Shaping a minibinder for Ferredoxin-3

The target is Ferredoxin-3 from Cyanophyceae.

Target sequence: MATLTGLTFGGQVWTPQFVEAVNQDKCIGCGRCFKACGRNVLILQALNENGEFVEDEEGEEIERKVMSIIHPEYCIGCQACARACPKNCYTHSPLEHN

Starting binder sequence: PPGYVDIVLDALSSEYGDKLVEIAKEIIENGLDSVDESIVKEALDILIDFAKENGYDVSNMDDDDREILLDTYISIVEGGPDMIEWAKKFPQ

In silico complex, binder last:
């Protein structure tokens, strides 16, 4: 089992960190991470007043919006989403392969 | 709409790439809090000009958007040459 790594411009070992989870309790739905990423990794989802996800926002009372991971396989490990997040919602992990 | 990660990666692969890497090295060497503000502004200006020239819609960027773009640039270049080369292998 090997972890994907590289070197920074300063010669230090750098490990790309791939998105693992969004702490939706902290998320304020600001969309900063979505503007940063753009690679279809993330999607903004609506929650109703009962804390349930809503697929059709028309005709529903929307309480708040939170960011969700829909396509983690498109993540490139750059952590731009974490840097953009004002609430520190993201957890990342390295990529392991044979 | 396209995200700032793709704008930055495309700019790094363009004729501006060598200059953007040069600026990145200075930011990393001195630290973002210590580097001359004009260097940071230069990187942002290059990225925005590149985006305009290449069909990205940046006409309504506010200060918050510019901060996100800068943070995205730093996130990518902190991975150094291997992050930049790694990212080129991903399909859009």
């Amino acid at each position: 089992m090997a972890t994907l790594t590289g070197l920074t411009f300063g010669g230090q070992v750098w490990t790309p960190q791939f998105v693992e989870a969004v702490n939706q309790d902290k998320c304020i739905g600001c969309g900063r991470c979505f503007k940063a990423c753009g690679r279809n990794v993330l999607i903004l989802q609506a929650l109703n007043e009962n804390g349930e996800f809503v697929e059709d926002e028309e005709g529903e009372e929307i309480e708040r919006k939170v960011m969700s991971i829909i396509h983690p396989e498109y993540c490139i490990g750059c952590q731009a989403c974490a840097r953009a997040c004002p609430k520190n919602c993201y957890t990342h992990s390295p990529l392991e392969h044979n | 709409p396209p995200g700032y990660v793709d704008i930055v990666l495309d700019a790094l692969s363009s004729e501006y790439g060598d200059k953007l890497v040069e600026i990145a090295k200075e930011i990393i060497e001195n630290g973002l809090d210590s580097v001359d503000e004009s260097i940071v502004k230069e990187a942002l200006d290059i990225l925005i000009d590149f985006a305009k020239e290449n069909g990205y819609d940046v006409s309504n960027m506010d200060d918050d958007d510019r901060e996100i773009l800068l943070d995205t640039y730093i996130s990518i270049v902190e991975g150094g040459p291997d992050m930049i080369e790694w990212a080129k292998k991903f399909p859009q």

Every structure and binding outcome here is predicted by computation rather than measured.

Problem. The starting binder is our first working design. What is the net effect on binding of swapping its isoleucine 74 to glutamate and glycine 79 to isoleucine? Ile74 rests against target Arg83, while Gly79 grazes target Leu7, Thr8 and Trp14.

Solution. A net loss in predicted binding, so the swaps are dropped. Glu74 forms a salt bridge with Arg83 and Ile79 meets target Trp14 and Cys78, but binder Ser75 trades its hydrogen bond to Arg83 for one to the Cys78 backbone. The added contacts may come at the price of a poorer local fit.

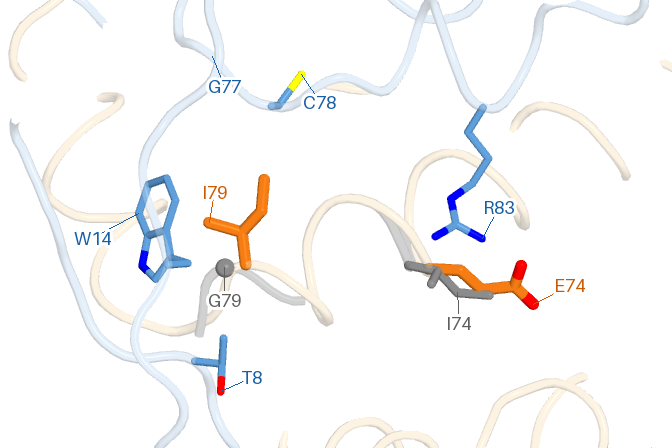
Glycine 79 to isoleucine and isoleucine 74 to glutamate near target Trp14, Cys78 and Arg83, with old side chains gray, new ones orange and target residues blue. Here and below, any dashes link polar atoms that lie close in one sampled model; the discussion ignores those that don't recur across predictions.

Problem. Does swapping glycine 3 to aspartate, tyrosine 4 to aspartate and aspartate 71 to threonine cost us any binding? Gly3 skims target residues 35 to 38, Tyr4 lies against target Lys35 and Ala36 with backbone hydrogen bonds to both, and Asp71 touches target Arg83.

Solution. Yes, predicted binding falls, and the working design stands. Asp3 takes over the backbone bond to Lys35, Asp4 holds only Ala36, and Thr71 still touches Arg83. Losing the tyrosine ring's cover of Lys35 may contribute.

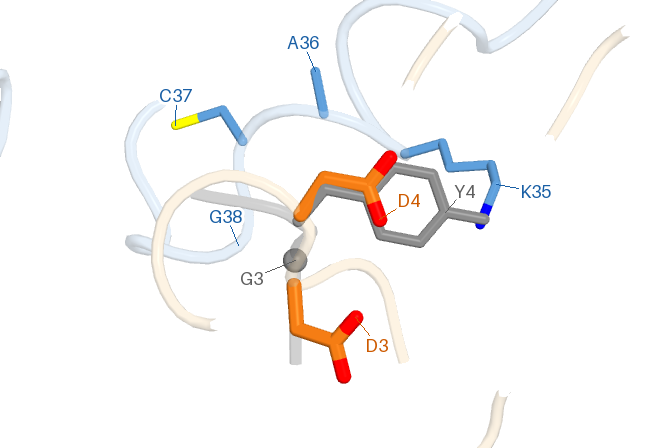
Tyrosine 4 to aspartate and glycine 3 to aspartate, beside target Lys35 and Ala36.

Problem. Would you expect proline 81 to serine, tryptophan 86 to phenylalanine and phenylalanine 90 to valine to destabilise the complex? On the target, Pro81 contacts Thr8 and Phe9, Trp86 touches Leu4 and Phe18 and hydrogen-bonds to the Ile76 backbone, and Phe90 leans on Ile76.

Solution. No, predicted stability stays about the same, and the mutant is not kept. Ser81 makes only faint contact, but Phe86 reaches target Leu4, Phe18 and Ile76, and Val90 meets target Tyr74 and Ile76. Smaller nonpolar groups seem able to cover this patch.

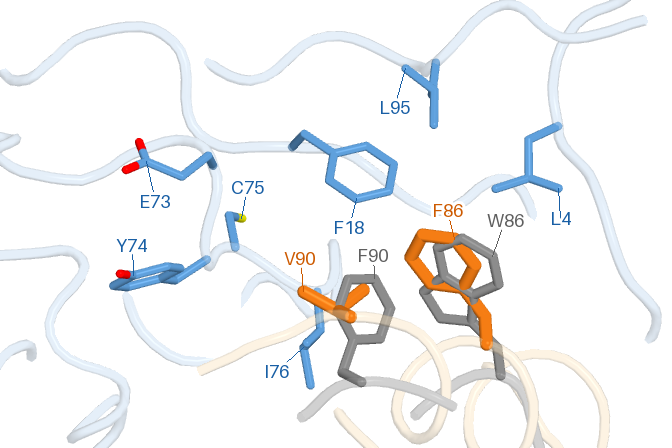
Tryptophan 86 to phenylalanine and phenylalanine 90 to valine, with target Leu4, Phe18, Tyr74 and Ile76.

Problem. What's the likely effect of glycine 3 to leucine with glutamate 67 to valine? Gly3 sits at the edge of target residues 35 to 38, and Glu67 just reaches target Arg32.

Solution. A loss in binding is predicted, so neither swap stays. Leu3 finds little to touch, Val67 has no lasting partner, and binder Tyr4 loses its backbone bond to target Ala36. Replacing flexible glycine may disturb the start of the first helix, and removing an acid may lessen attraction to Arg32.

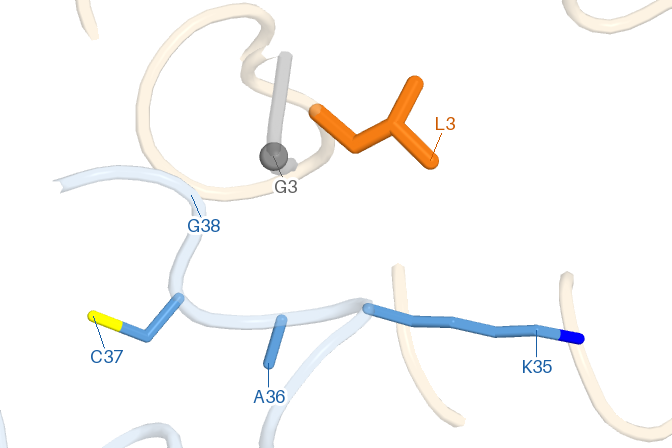
Glycine 3 to leucine, alongside target Lys35, Ala36, Cys37 and Gly38.

Problem. Does swapping aspartate 71 to glutamate, glycine 79 to tyrosine and tryptophan 86 to tyrosine leave affinity intact? On the target, Asp71 touches Arg83, Gly79 brushes Trp14, and Trp86 engages Leu4, Phe18 and the Ile76 backbone.

Solution. No, modelled affinity drops, and the mutant is set aside. Glu71 gains a salt bridge to Arg83, and Tyr79 reaches target Trp14, Cys78 and Gln79. Tyr86 touches target Ile76 without the hydrogen bond, while binder Met83 loses that neighbour. With so much gained, the contacts do not readily explain the drop.

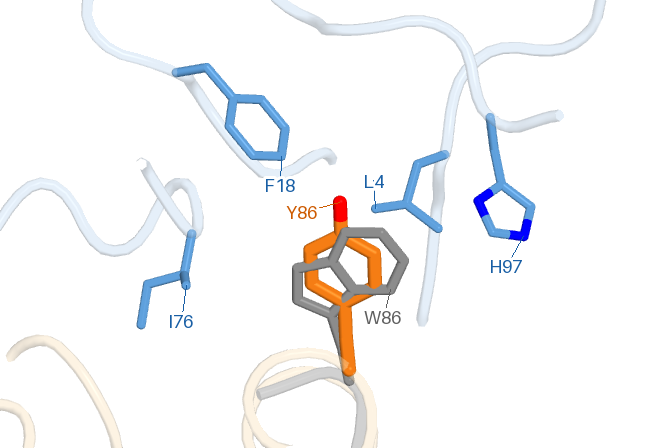
Tryptophan 86 to tyrosine, with target Leu4, Phe18 and Ile76.

Problem. What is the expected binding outcome of lysine 25 to tyrosine with aspartate 71 to glutamine? Lys25 lies against target Phe9, and Asp71 against target Arg83.

Solution. Binding is expected to be roughly unchanged, and the working design stays. Tyr25 loses hold of Phe9, while Gln71 hydrogen-bonds to Arg83. These changes may offset each other, and position 71 appears not to need a negative charge.

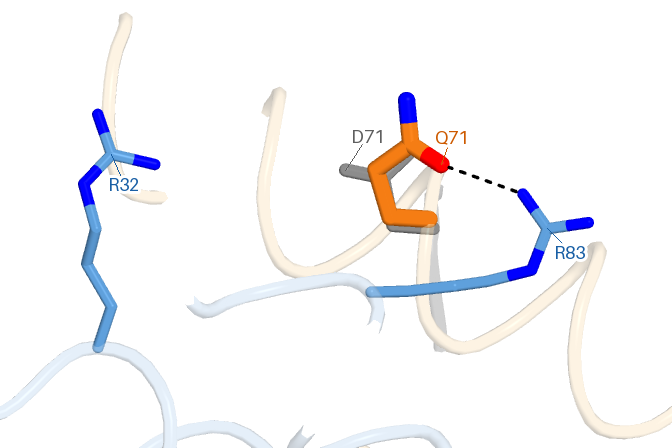
Aspartate 71 to glutamine, with target Arg32 and Arg83.

Problem. What is the net effect of glycine 79 to tyrosine, methionine 83 to tyrosine and phenylalanine 90 to arginine? On the target, Gly79 skims Trp14, Met83 sits among Trp14, Ile76 and Cys78, and Phe90 touches Ile76.

Solution. No net effect on computed binding, so nothing carries forward. Both tyrosines contact target Trp14, Pro16 and Cys78 and add hydrogen bonds, and Arg90 still touches target Ile76. Binder Ser75 and Trp86 lose their original hydrogen bonds, which may cancel the gains.

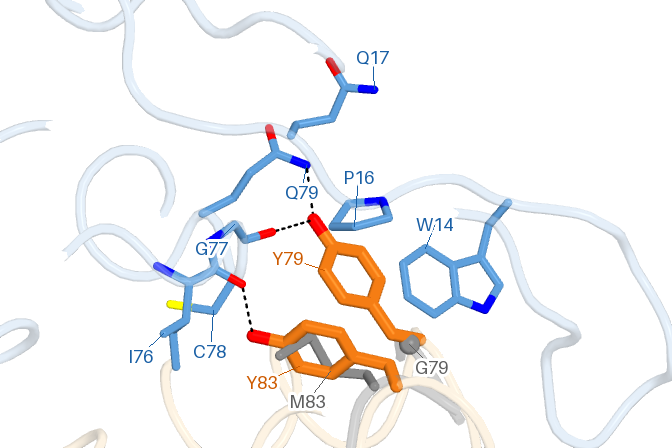
Glycine 79 to tyrosine and methionine 83 to tyrosine, near target Trp14, Pro16, Cys78 and Gln79.

Problem. Does proline 1 to glycine with methionine 83 to phenylalanine cost us anything in binding? Pro1 has no stable contact, while Met83 touches target Trp14, Ile76 and Cys78.

Solution. No, predicted binding improves, and this mutant becomes the working design. Phe83 keeps methionine's partners and adds target Pro16 and Gly77, though binder Trp86 loses its hydrogen bond. Gly1 only grazes target Gly38. A rigid ring plausibly fills this nonpolar patch more fully, but neither swap is tested alone.

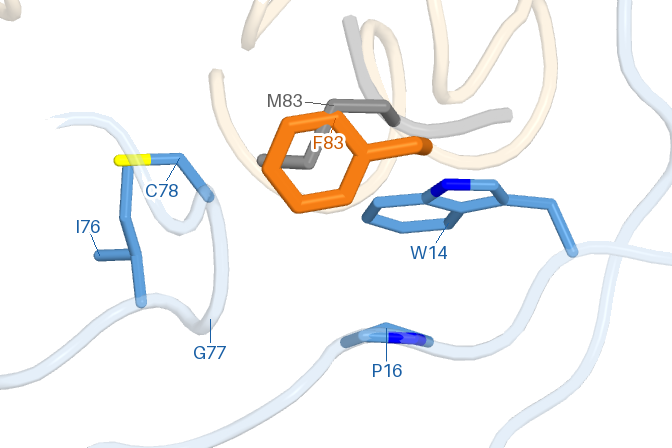
Methionine 83 to phenylalanine, among target Trp14, Pro16, Ile76, Gly77 and Cys78.

Problem. Would you expect lysine 25 to arginine, isoleucine 28 to leucine and phenylalanine 83 to methionine to destabilise the complex? Lys25 rests on target Phe9, Ile28 brushes it, and Phe83 covers the patch around target Trp14.

Solution. No, computed stability is about level, and the working design keeps Phe83. Met83 gives up target Pro16 and Gly77, and Leu28 remains peripheral. Arg25 hydrogen-bonds to the Phe9 backbone and binder Trp86 regains its bond. Either these compensate, or the ring matters less than its contacts suggest.

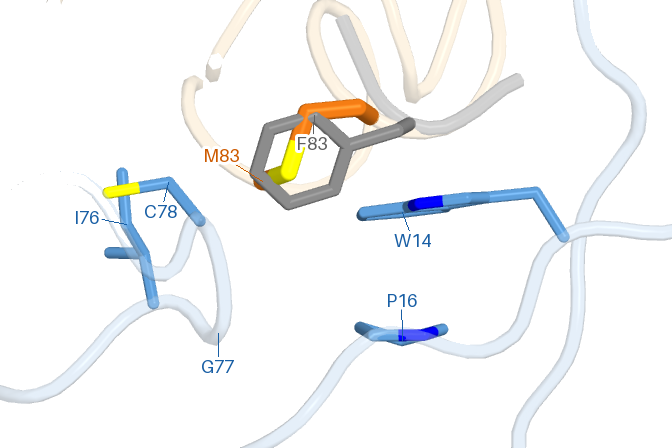
Phenylalanine 83 to methionine, with target Trp14, Pro16, Ile76 and Cys78.

Problem. What's the likely effect of valine 5 to arginine with isoleucine 68 to glutamine? Val5 shares a backbone hydrogen bond with target Ala36, and Ile68 presses against target Arg32 and Ala36.

Solution. A large loss in binding is predicted, and both swaps are discarded. Arg5 keeps the backbone bond and reaches target Cys37 and Ile76. Gln68 bonds to the Arg32 backbone but leaves Ala36, and farther off, binder Asp82 loses target Gly6 and Leu7. Making two nonpolar positions polar may shift how the whole binder sits.

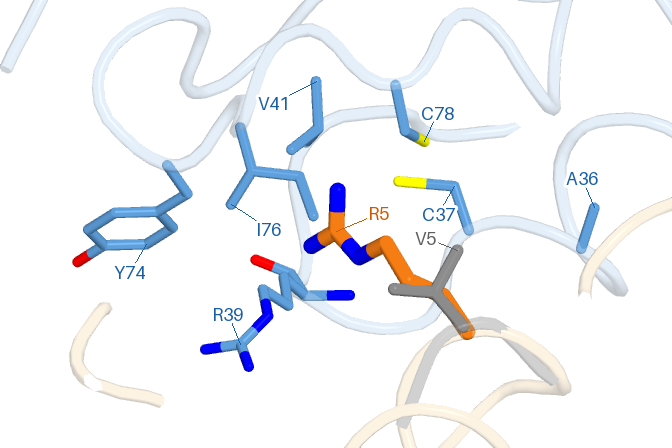
Valine 5 to arginine, near target Ala36, Cys37, Arg39 and Ile76.

Problem. Does lysine 25 to arginine with valine 77 to isoleucine leave affinity intact? Lys25 contacts target Phe9, which Val77 only just reaches.

Solution. Yes, predicted affinity is intact, and the working design is unchanged. Arg25 stays on Phe9 and Ile77 remains marginal, while binder Ala24 and Ile28 close in on the ring. Both swaps preserve side-chain character, which probably explains the similar result.

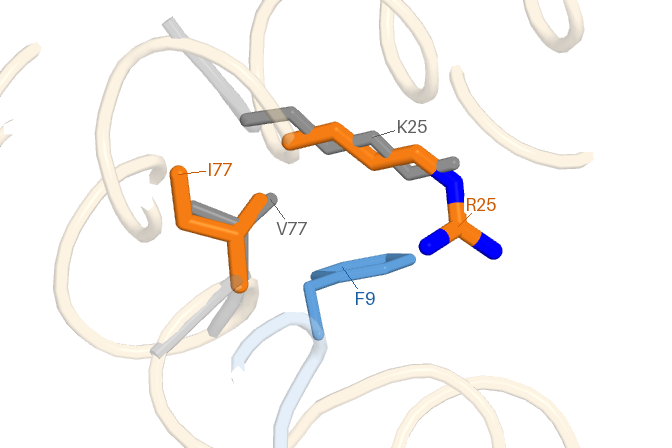
Lysine 25 to arginine and valine 77 to isoleucine, around target Phe9.

Problem. What is the expected outcome of swapping the binder's isoleucine 76 to arginine and proline 81 to leucine? Binder Ile76 lightly touches target Cys78, and Pro81 sits against target Thr8 and Phe9.

Solution. Greatly diminished binding is expected, so the mutant is dropped. Arg76 merely brushes target Trp14 and Cys78, Leu81 has no lasting contact, and binder Thr72 and Ser75 come off target Ala80. A charge probably suits this nonpolar surface poorly. Proline's loss may contribute, although the mutant carrying Ser81 tolerates it.

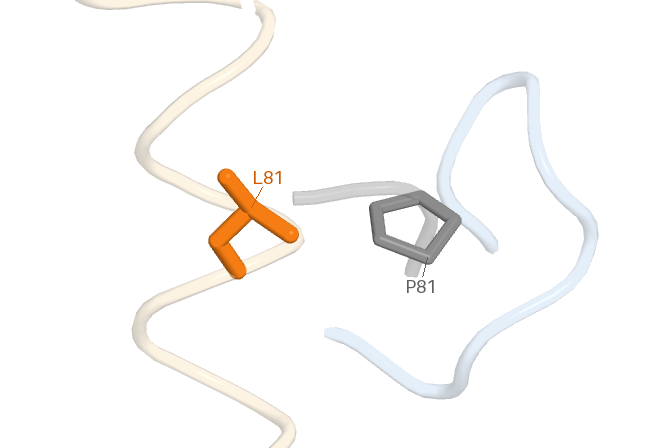
Proline 81 to leucine, with the old binder laid onto the new pose and no target residue close enough to draw.

Problem. What is the net effect of tyrosine 4 to methionine, aspartate 6 to tyrosine and proline 81 to lysine? On the target, Tyr4 holds Lys35 and Ala36, Asp6 forms a salt bridge with Arg39, and Pro81 meets Thr8 and Phe9.

Solution. A net loss in modelled binding, and the working design stands. Met4 keeps the backbone bonds but no longer covers Lys35, Tyr6 lies against target Gly38 and Arg39, and Lys81 makes scant contact. Losing the charge pair with Arg39 is one plausible cause.

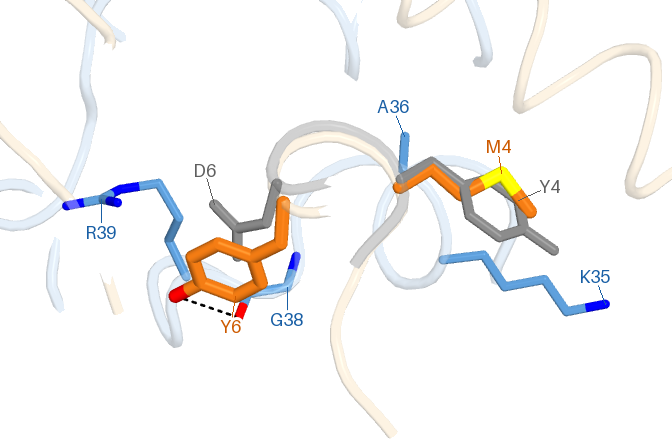
Tyrosine 4 to methionine and aspartate 6 to tyrosine, with target Lys35, Ala36 and Arg39.

Problem. Does swapping serine 75 to leucine, glycine 80 to tryptophan and phenylalanine 83 to tyrosine cost any binding? Ser75 touches target Ala80 and hydrogen-bonds to target Arg83, Gly80 skims target residues 7 to 9, and Phe83 covers the target's Trp14 patch.

Solution. Yes, computed binding weakens, and no swap is kept. Leu75 touches both of serine's partners without the hydrogen bond, Trp80 gains no firm contact, and Tyr83 bonds to the target backbone but loses target Pro16. Binder Thr72 leaves Ala80, suggesting that added bulk pushes the surfaces apart.

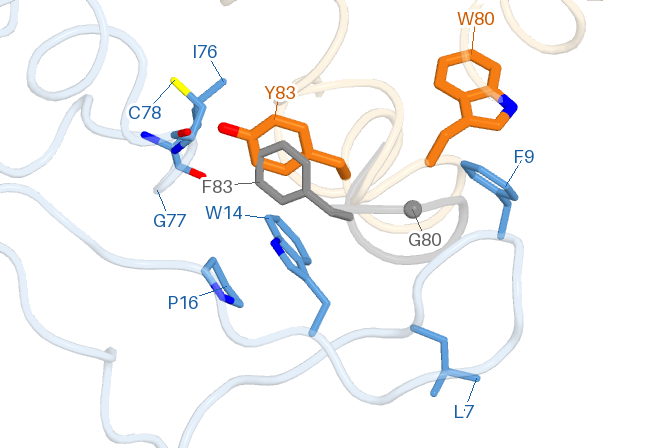
Phenylalanine 83 to tyrosine and glycine 80 to tryptophan, near target Phe9, Trp14, Ile76 and Cys78.

Problem. Would you expect aspartate 6 to serine, isoleucine 74 to leucine and serine 75 to aspartate to destabilise the complex? On the target, Asp6 pairs with Arg39, Ile74 leans on Arg83, and Ser75 engages Ala80 and Arg83.

Solution. Yes, the complex is predicted to be strongly destabilised, and the mutant is discarded. Ser6 and Leu74 lose steady contact. Asp75 forms a salt bridge to Arg83 but leaves Ala80, and binder Glu78 loses its own bridge to that arginine. The new charge pair apparently cannot repay these losses.

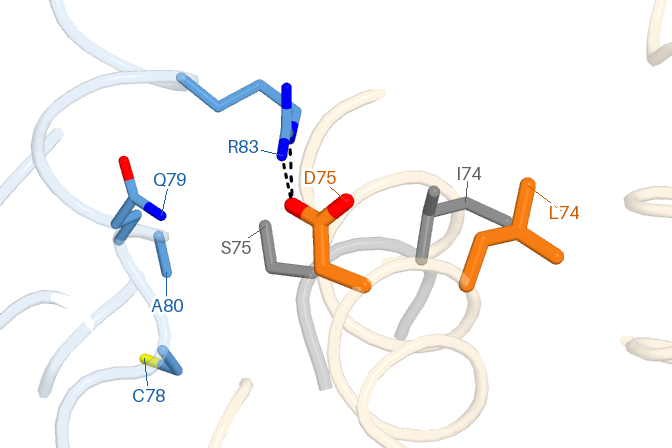
Serine 75 to aspartate and isoleucine 74 to leucine, beside target Ala80 and Arg83.

Problem. What's the likely effect of aspartate 71 to leucine with tryptophan 86 to tyrosine? Asp71 touches target Arg83, and Trp86 lies against target Leu4, Phe18 and Ile76.

Solution. A gain in binding is predicted, and both swaps join the working design. Leu71 stays on Arg83, while Tyr86 retains only Leu4. Binder Glu67 now pairs with target Arg32, and binder Val77 meets target Phe9. Leucine may suit the hydrocarbon stem of arginine, though the benefit cannot be assigned to either swap.

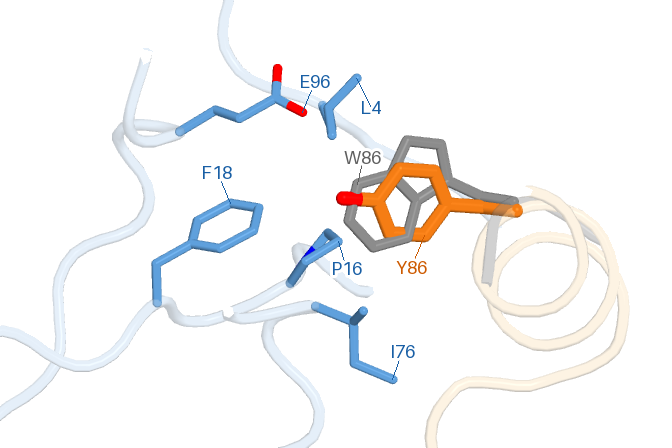
Tryptophan 86 to tyrosine, with target Leu4, Pro16, Phe18 and Ile76.

Problem. Does valine 21 to tryptophan with serine 75 to tyrosine leave affinity intact? Val21 touches target Phe9, and Ser75 sits against target Ala80 while bonding to target Arg83.

Solution. No, predicted affinity drops sharply, so the working design stays. Trp21 keeps Phe9, but Tyr75 touches only Arg83. Binder Thr72 loses Ala80 and binder Leu71 loses Arg83. All three mutants with a larger residue at 75 fare worse and break that Thr72 contact, suggesting that space is tight.

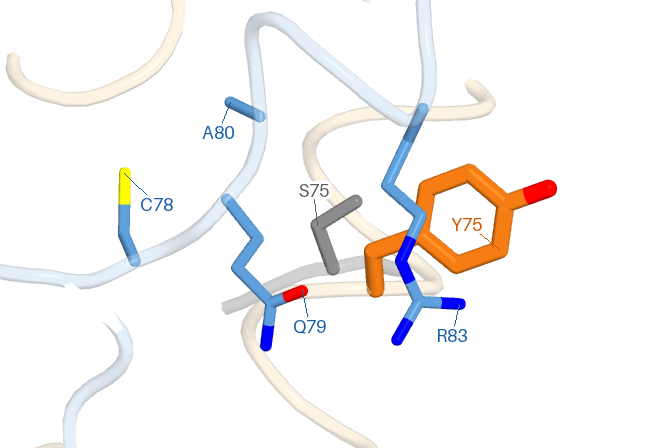
Serine 75 to tyrosine, near target Cys78, Gln79, Ala80 and Arg83.

Problem. What is the expected outcome of lysine 25 to methionine, glycine 79 to alanine and phenylalanine 90 to isoleucine? On the target, Lys25 rests on Phe9, Gly79 grazes Leu7, Thr8 and Trp14, and Phe90 touches Ile76 while its backbone hydrogen-bonds to Arg39.

Solution. Improved binding is expected, and all three swaps are kept. Met25 and Ile90 preserve the old contacts, and Ala79 settles against Trp14. Binder Ile76 closes on target Cys78, though binder Ser75 loses its hydrogen bond. Alanine's methyl group may fill a small gap and steady the helix, and uncharged methionine may suit Phe9, but their shares are unknown.

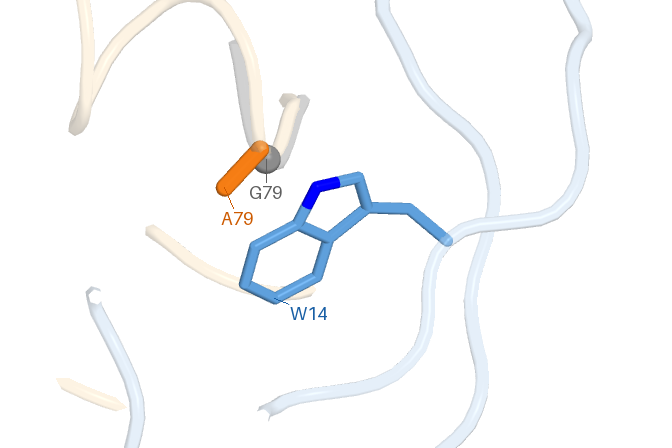
Glycine 79 to alanine, beside target Trp14.

This working design is the best overall, with far better predicted binding than the start. It carries Gly1, Met25, Leu71, Ala79, Phe83, Tyr86 and Ile90.

Final binder sequence: GPGYVDIVLDALSSEYGDKLVEIAMEIIENGLDSVDESIVKEALDILIDFAKENGYDVSNMDDDDREILLLTYISIVEAGPDFIEYAKKIPQ

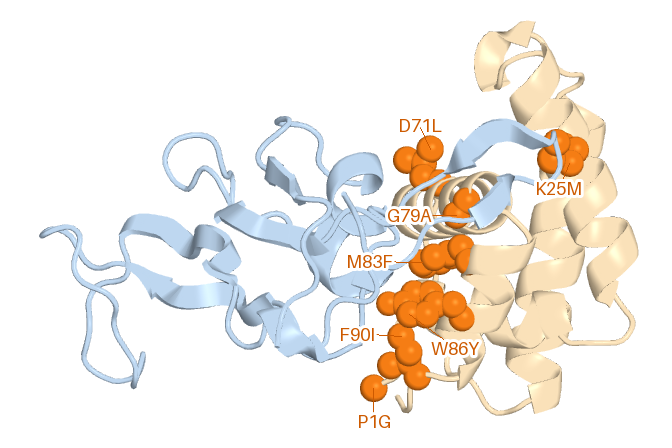
The whole final complex, with the target pale blue, the binder pale orange and side chains that differ from the start as orange spheres.

The predictions favor a binder that covers the target's nonpolar patches. Binder Val21, Met25, Val77, Pro81 and Ile84 surround target Phe9. Small Ala79 and aromatic Phe83 share target Trp14, while binder Ile76 meets target Cys78. An aromatic ring at 86 contacts target Leu4, and a nonpolar side chain at 90 contacts target Ile76.

They also favor acids facing the target's basic residues: binder Asp6 with Arg39, Asp64 and Glu67 with Arg32, Asp65 with Lys35, and Glu78 with Arg83, which binder Leu71 flanks. The backbone of binder Tyr4 and Val5 and the nonpolar side chain of Ile68 hold the target helix at Lys35 and Ala36, and binder position 75 is best kept small against target Ala80.

Because every mutant combines swaps, the cautions are inferences. The predictions disfavor enlarging binder Ser75, removing the charge of Asp6, replacing Gly3 or Tyr4, and placing polar or charged side chains at binder positions 5, 68 and 76. They tend to favor a close fit that preserves existing contacts over a new salt bridge that displaces them.